The target was a DnaJ domain protein from Photobacterium.

Target sequence: MTTFHDLLGTTEHTTPSEIKKRYKLLSHRLHPDKLGSGALMQLVTLAYNEILQGNGNKICESVVSEKLVLTKKYAQKLKHELESQRTKNIDLEQQILDLRKSLNKEKNENKNLTEHLKMKQPKR

Starting minibinder: SKKNKEEIKDLTSLIKIATVVLILTVKKLVEAIKDGDKKEANDYFNEAKEISAYILELIEELEEKKKQ

Folding the sequences together gives this model.
Amino acid sequence: MTTFHDLLGTTEHTTPSEIKKRYKLLSHRLHPDKLGSGALMQLVTLAYNEILQGNGNKICESVVSEKLVLTKKYAQKLKHELESQRTKNIDLEQQILDLRKSLNKEKNENKNLTEHLKMKQPKR
Amino acid sequence: SKKNKEEIKDLTSLIKIATVVLILTVKKLVEAIKDGDKKEANDYFNEAKEISAYILELIEELEEKKKQ
Repeated sequence: MTTFHDLLGTTEHTTPSEIKKRYKLLSHRLHPDKLGSGALMQLVTLAYNEILQGNGNKICESVVSEKLVLTKKYAQKLKHELESQRTKNIDLEQQILDLRKSLNKEKNENKNLTEHLKMKQPKR
Repeated sequence: SKKNKEEIKDLTSLIKIATVVLILTVKKLVEAIKDGDKKEANDYFNEAKEISAYILELIEELEEKKKQ
């Protein structure tokens, strides 16, 4: 279990000036283009802000989980909208299949009628 | 030395930060797999691989600094 102080290597006795120096140093080292991810920087920034608010001894996983709940609700809303569109597409696919079956029945009926008409037509 | 102790402290912080992010990324990956979202799952898997490689580099660097 890891606190925000653990992430920055600070304590409740560390001055705000030293906390800022730790934040800047770690941010610089996490800014290499080779990672391509902002998630490490987001956590460092969160830790800095939480420490300044007096939350340095809180377990960072619990605080991150709270903020993730809001992001997860938004993502779930978007997922629900995508599933609704998929359901509409499935309904359209079913309508296309039903129409194809109807066209095949009409093709078979026309084939039978054509064959029947050929049998009735006298040779000319 | 004082420089070496500060580097060990920096590496330790970086490893802890990357480990927390890796754990959260794996949780998101598991959720994406359960939801059947292949694109999201692939994105989180690739992110987890990058973070894991970074952690391994940091651990090797830390072990070298501790030997000095």

All structures and binding effects described here were computed, not measured.

## Mutant 1

The binder received K9R, K16L and L24H in helix 1. K9 had touched target G9 and R22, K16 target D6, and L24 target V64. Following these mutations, the complex showed improved predicted binding, and the mutant became the incumbent. In a shifted pose, R9 kept a hydrogen bond to the target G9 backbone and added a salt bridge to target E18. L16 still met target D6, while H24 had no stable partner. The contacts alone could not assign the gain.

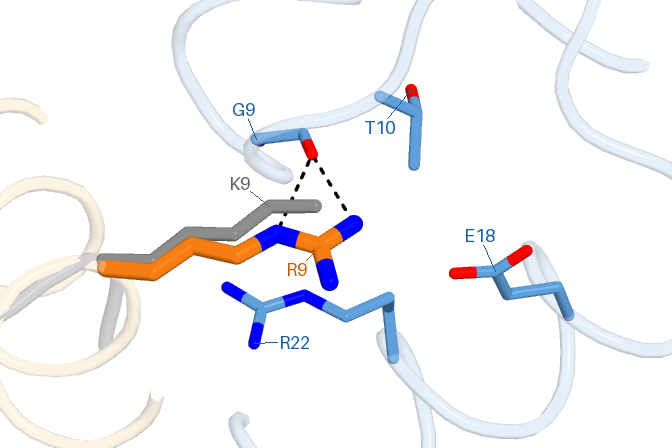
K9R near target G9, E18 and R22, with the old side chain gray, the new one orange and target residues blue. The close-ups each come from a single predicted structure, whose polar contacts are dashed; some don't hold up in repeat predictions, and the text doesn't count them.

## Mutant 2

E7L, I17K and I51L were combined. E7 had formed a salt bridge with target R29, I17 had nestled among target L7, L30, L40, L43 and V44, and I51 had no lasting contact. Prediction placed the mutant far below the incumbent. No reliable pose emerged, plausibly because burying lysine's charge among hydrophobic side chains is costly, although the lost salt bridge may have contributed.

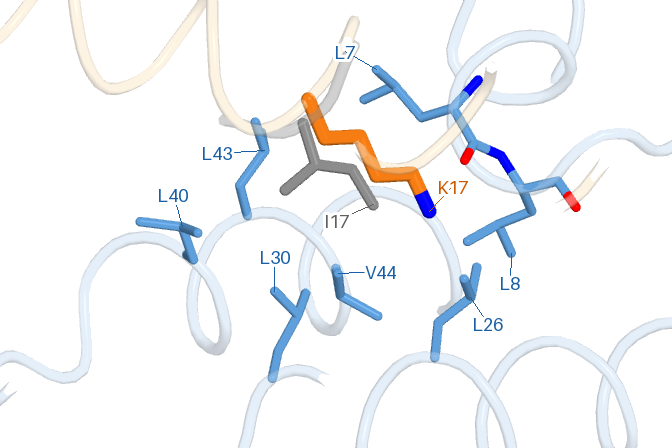
I17K overlaid on the earlier pose, among target L7, L30, L40, L43 and V44.

## Mutant 3

R9K, L14I and I17V altered the arginine paired with target E18, the leucine against target L26, R29 and L30, and the isoleucine in the hydrophobic patch. They rendered the binder less sticky in the model and were dropped. The pose shifted, and salt bridges to target E18 and R29 disappeared, although binder A18 and H24 gained contacts. I14 kept its partners, but the shorter V17 no longer reached target L30, suggesting poorer filling of the patch.

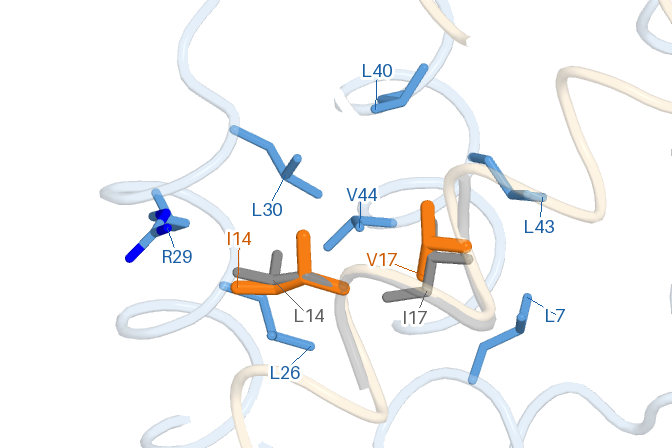
I17V and L14I with target L7, L26, L30 and L40.

## Mutant 4

This mutant carried L16H, V20K and F45V, at positions that had touched target D6, L43 and L82, respectively. Its computed binding was far weaker than the incumbent's. It had no dependable pose; a charge facing hydrophobic target L43 was a likely cause, though not an isolated one.

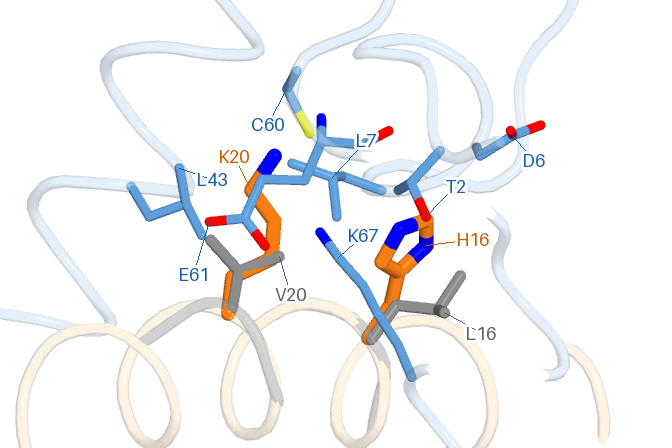
V20K and L16H overlaid on the earlier pose, near target D6, L43 and C60.

## Mutant 5

D43E and E47M lay in helix 2, where D43 had no stable contact and E47 had hydrogen-bonded to target S37. The model indicated a stronger interface, and both were carried forward. E43 remained unengaged and M47 only grazed target A39, so the contacts did not explain the gain.

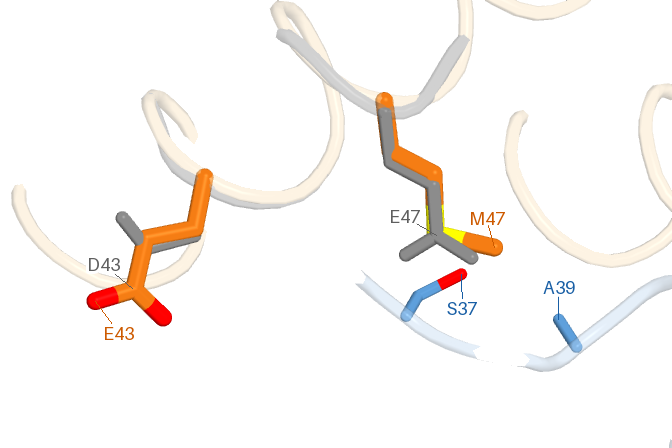
E47M and D43E with target S37 and A39.

## Mutant 6

V20Y replaced a valine now surrounded by target T2, L43, C60 and V64, and K27R a lysine with no regular partner. With these mutations, predicted binding was severely impaired. Y20 hydrogen-bonded to target T2 but lost target L43 and V64, while R27 bonded with target E61 and S65. The new polar contacts apparently could not offset a bulky ring in a site suited to valine.

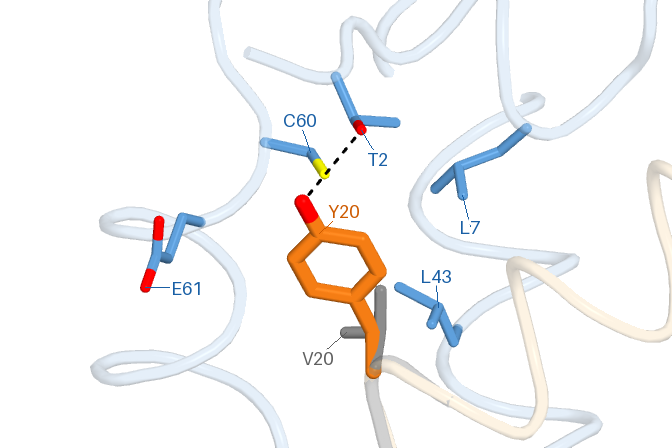
V20Y among target T2, L43, C60 and E61.

## Mutant 7

L11Y and I59Q changed a leucine that had brushed target R29 and an isoleucine without steady contact. The calculation placed the mutant about level with the incumbent, which was retained. Both positions stayed peripheral, probably explaining their tolerance. Elsewhere, binder H24 met target S65, and binder E61 lost its salt bridge to target R29.

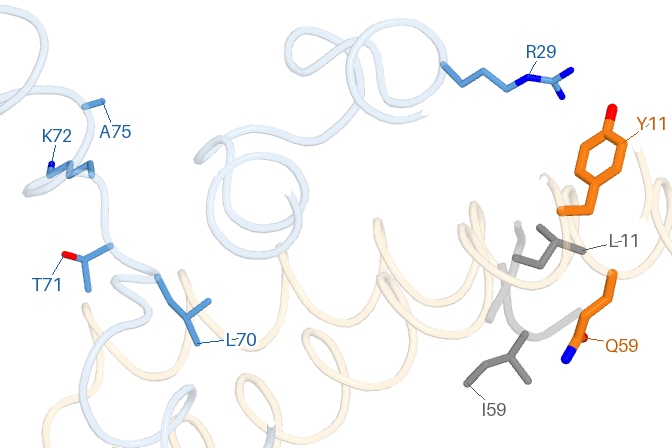
L11Y and I59Q with target R29, L70 and T71.

## Mutant 8

I17K was paired with E50M. I17 had rested against target L7, L40, L43 and V44, whereas E50 had only skimmed target L35. The pair made the binder far less sticky in prediction, leaving no credible pose. As the only mutation shared with mutant 2, I17K was the probable cause.

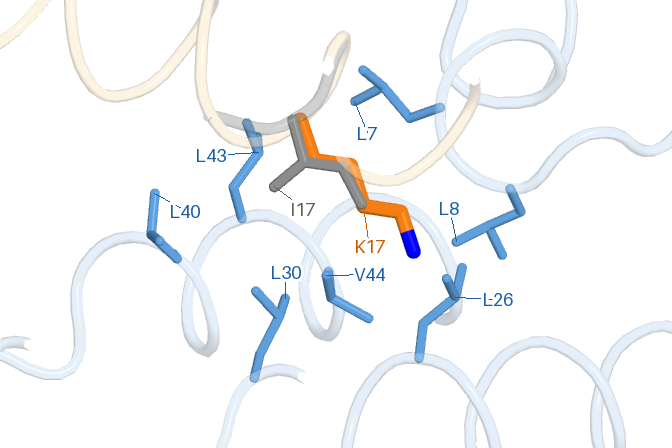
I17K superimposed on the earlier pose, facing target L7, L40, L43 and V44.

## Mutant 9

D10S, S13D and L29R came together. D10 had formed salt bridges with target R22 and R29, S13 had hydrogen-bonded to target R22 and the target L7 backbone, and binder L29 had no stable contact. Modelled binding was much weaker than the incumbent's, with no trustworthy pose. Serine cannot replace those salt bridges, and aspartate cannot donate a hydrogen bond to a backbone carbonyl, so either could have disrupted this network.

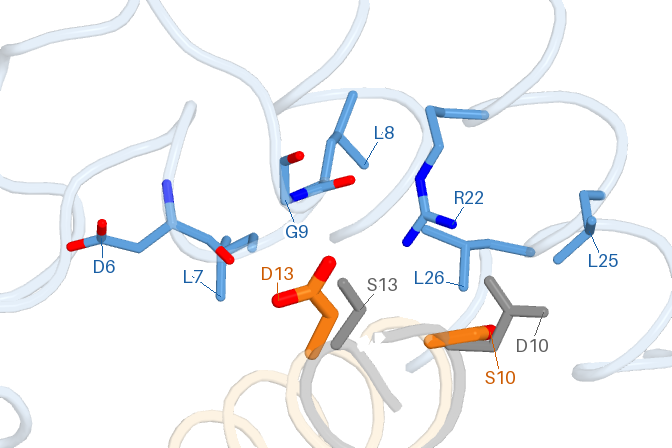
S13D and D10S overlaid on the earlier pose, near target L7, R22 and L25.

## Mutant 10

Of the helix 2 residues changed by E50S, I51V and I59T, only E50 had touched the target, lightly, at L35. The model left interface strength essentially intact, and the incumbent stayed. S50 hydrogen-bonded to the target L35 backbone and V51 grazed target L35 and G36. Such edge contacts may add little because water competes for them.

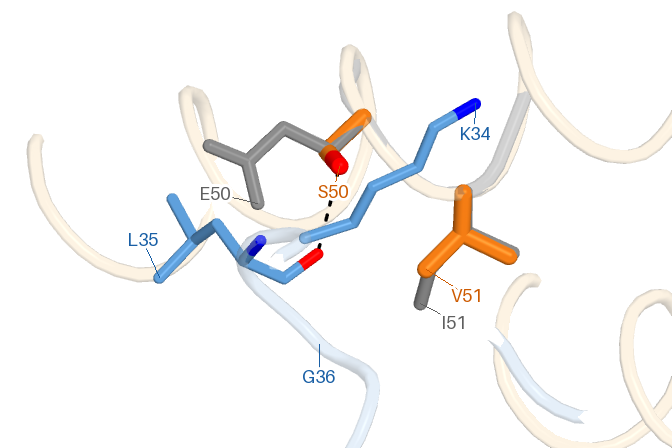
E50S and I51V beside target K34, L35 and G36.

## Mutant 11

R9K and L16K restored two starting lysines, where R9 had engaged target G9, E18 and R22, and L16 target D6. Following the reversions, predicted binding was about unchanged, and they were not kept. The pose shifted, the bridge to target E18 vanished, and K16 only brushed target D6 and L7. That bridge thus seemed dispensable, pointing tentatively to L24H in mutant 1 and to L14I or I17V in mutant 3.

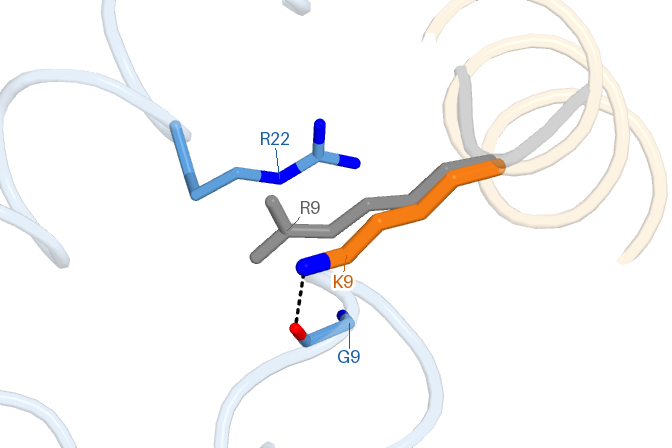
R9K beside target G9 and R22.

## Mutant 12

I17H and L22F replaced the isoleucine against target L7, L40, L43 and V44 and a leucine with no persistent contact. Prediction put the mutant far below the incumbent. No pose was reliable. Polar histidine probably suited the hydrophobic patch poorly, as lysine had, though an effect of L22F could not be excluded.

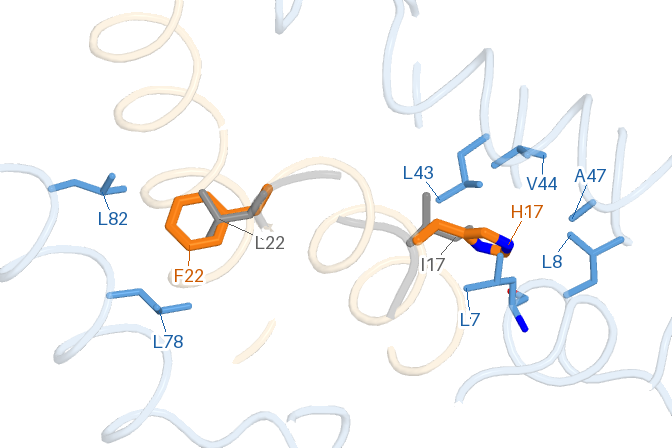
I17H and L22F overlaid on the earlier pose, with target L7, L43, V44 and L82.

## Mutant 13

V21M and F45M introduced two methionines. V21 had lain against target A39, L40 and L43, while F45 by now had no steady partner. The mutations reduced the binder's modelled stickiness. M21 kept those neighbors and added target L68, and binder E50 gained a hydrogen bond, but the pose shifted. The longer side chain may have nudged helix 1 out of a better fit.

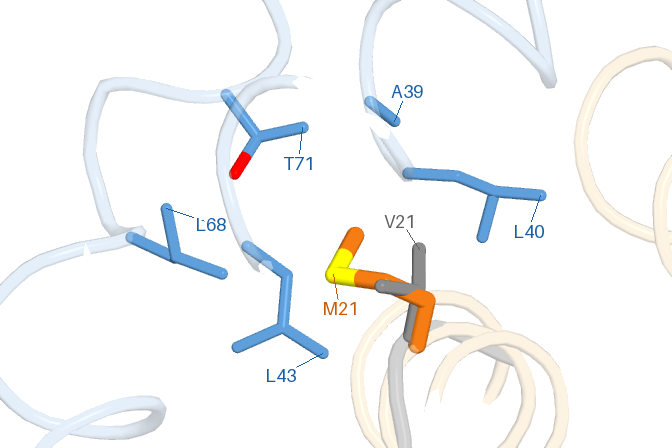
V21M among target A39, L40, L43 and L68.

## Mutant 14

This mutant carried A18E, I23K and L56Y; only A18 had reached the target, just touching L40. Its expected binding was weaker than the incumbent's. E18 pressed against target L40 and K23 formed a salt bridge with target E61. In the shifted pose, however, binder I17 lost target L40 and L43, and binder Y54 traded target L30 for H31. A carboxylate beside the hydrophobic patch plausibly disturbed its packing.

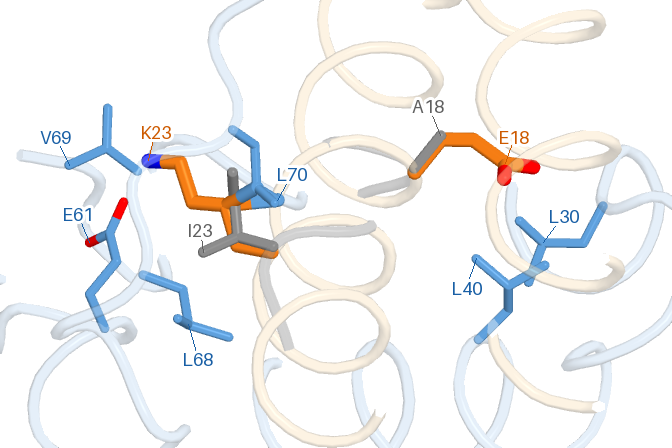
I23K and A18E with target L30, L40 and E61.

## Mutant 15

S13D and L29R were combined with L14E. S13 had bonded to target L7 and R22, L14 had covered target L26, R29 and L30, and binder L29 had no stable contact. The model indicated a greatly weakened interface, without a dependable pose. Charge against the target's leucines was probably unfavorable, but the other two mutations, shared with mutant 9, might have sufficed.

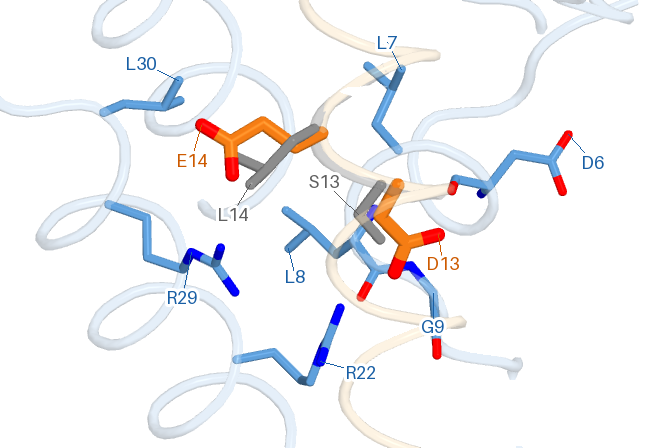
S13D and L14E overlaid on the earlier pose, near target L7, R22, R29 and L30.

## Mutant 16

R9S, V20F and K38Q changed the arginine at target G9, E18 and R22, the valine at target T2, L43, C60 and V64, and an unengaged lysine. The resulting complex showed sharply impaired predicted binding and no reliable pose. Crowding at position 20 would match the tyrosine result, although R9S may also have mattered.

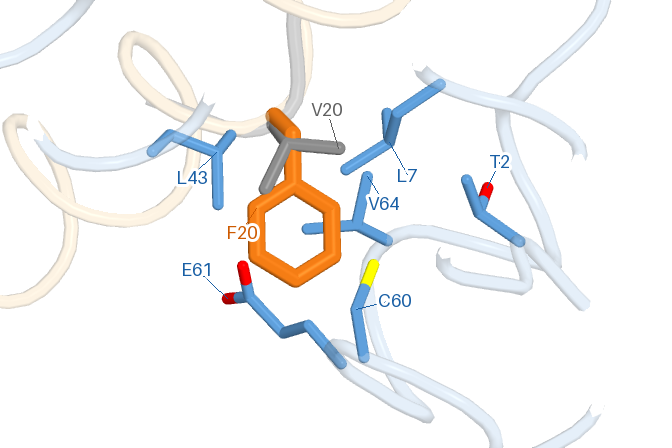
V20F superimposed on the earlier pose, among target T2, L43, C60 and V64.

## Mutant 17

K39Y, I59K and E61Q lay in helix 2. Binder E61 had formed a salt bridge with target R29; the others had no lasting contacts. The calculation placed the mutant above the incumbent, which it replaced. Y39 and Q61 only grazed target Q76 and R29, respectively, and K59 had no steady partner. Binder H24 gained contact with target S65, and binder Y44 with target T71, so the benefit may have been indirect.

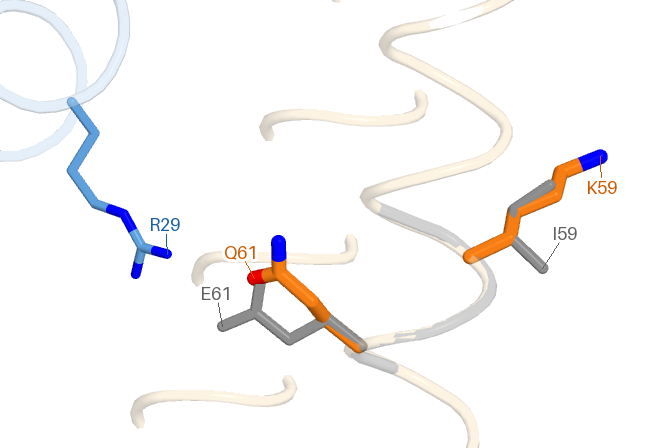
E61Q and I59K with target R29.

## Mutant 18

E40D shortened a glutamate resting on target K77, and E43H replaced one without stable contact. They left the binder about as sticky in prediction and were not adopted. D40 lost its contact, while H43 hydrogen-bonded to the target L70 backbone and touched target T71, changes that may have offset each other.

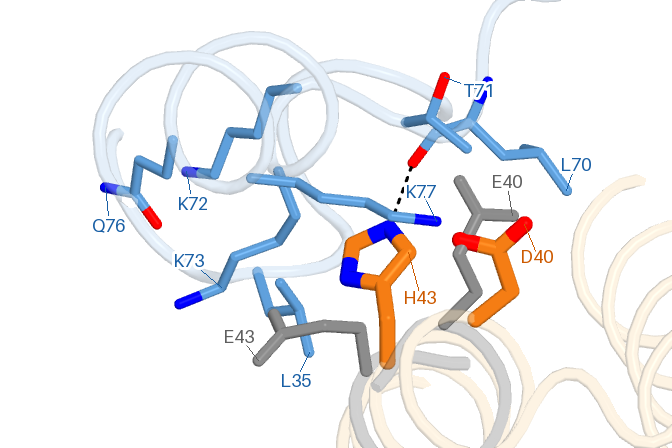
E43H and E40D near target L70, T71 and K77.

## Final design and target preferences

Mutant 17 was the best design, with predicted binding far better than the start's. It carried K9R, K16L, L24H, K39Y, D43E, E47M, I59K and E61Q.

Final sequence: SKKNKEEIRDLTSLILIATVVLIHTVKKLVEAIKDGDKYEANEYFNMAKEISAYILELKEQLEEKKKQ

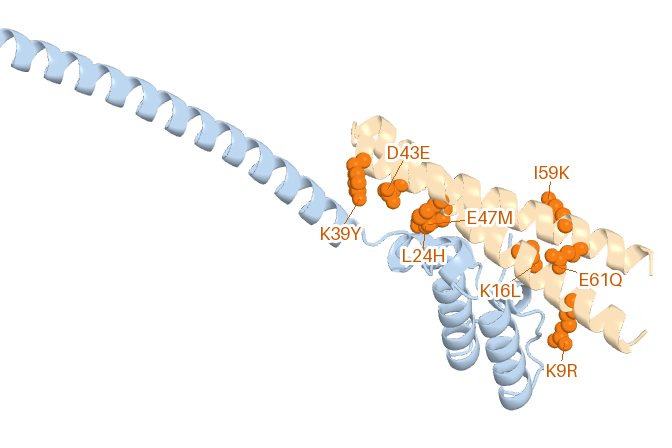
The final complex, with the target pale blue, the binder pale orange and side chains differing from the start as orange spheres.

The predictions favored a closely fitted aliphatic face on binder helix 1: L14 against target L26 and L30, I17 in the patch around target L7, L40 and V44, and compact valines at 20 and 21 beside target L43. Next to it, they favored keeping an acidic D10 for target R22 and R29, and a small hydrogen-bond donor, S13, for the target L7 backbone. Binder Y54 covered target L30, L35 and L40, while binder H24, Y44 and M47 extended the interface around target L70. Position 9 accepted lysine or arginine, and all gains came from mutations outside the core.

Although every mutant combined several mutations, the predictions argued against charged or polar residues at binder positions 14, 17, 18 and 20, aromatic rings at 20, a shorter side chain at 17 or a longer one at 21, and disruption of D10 and S13.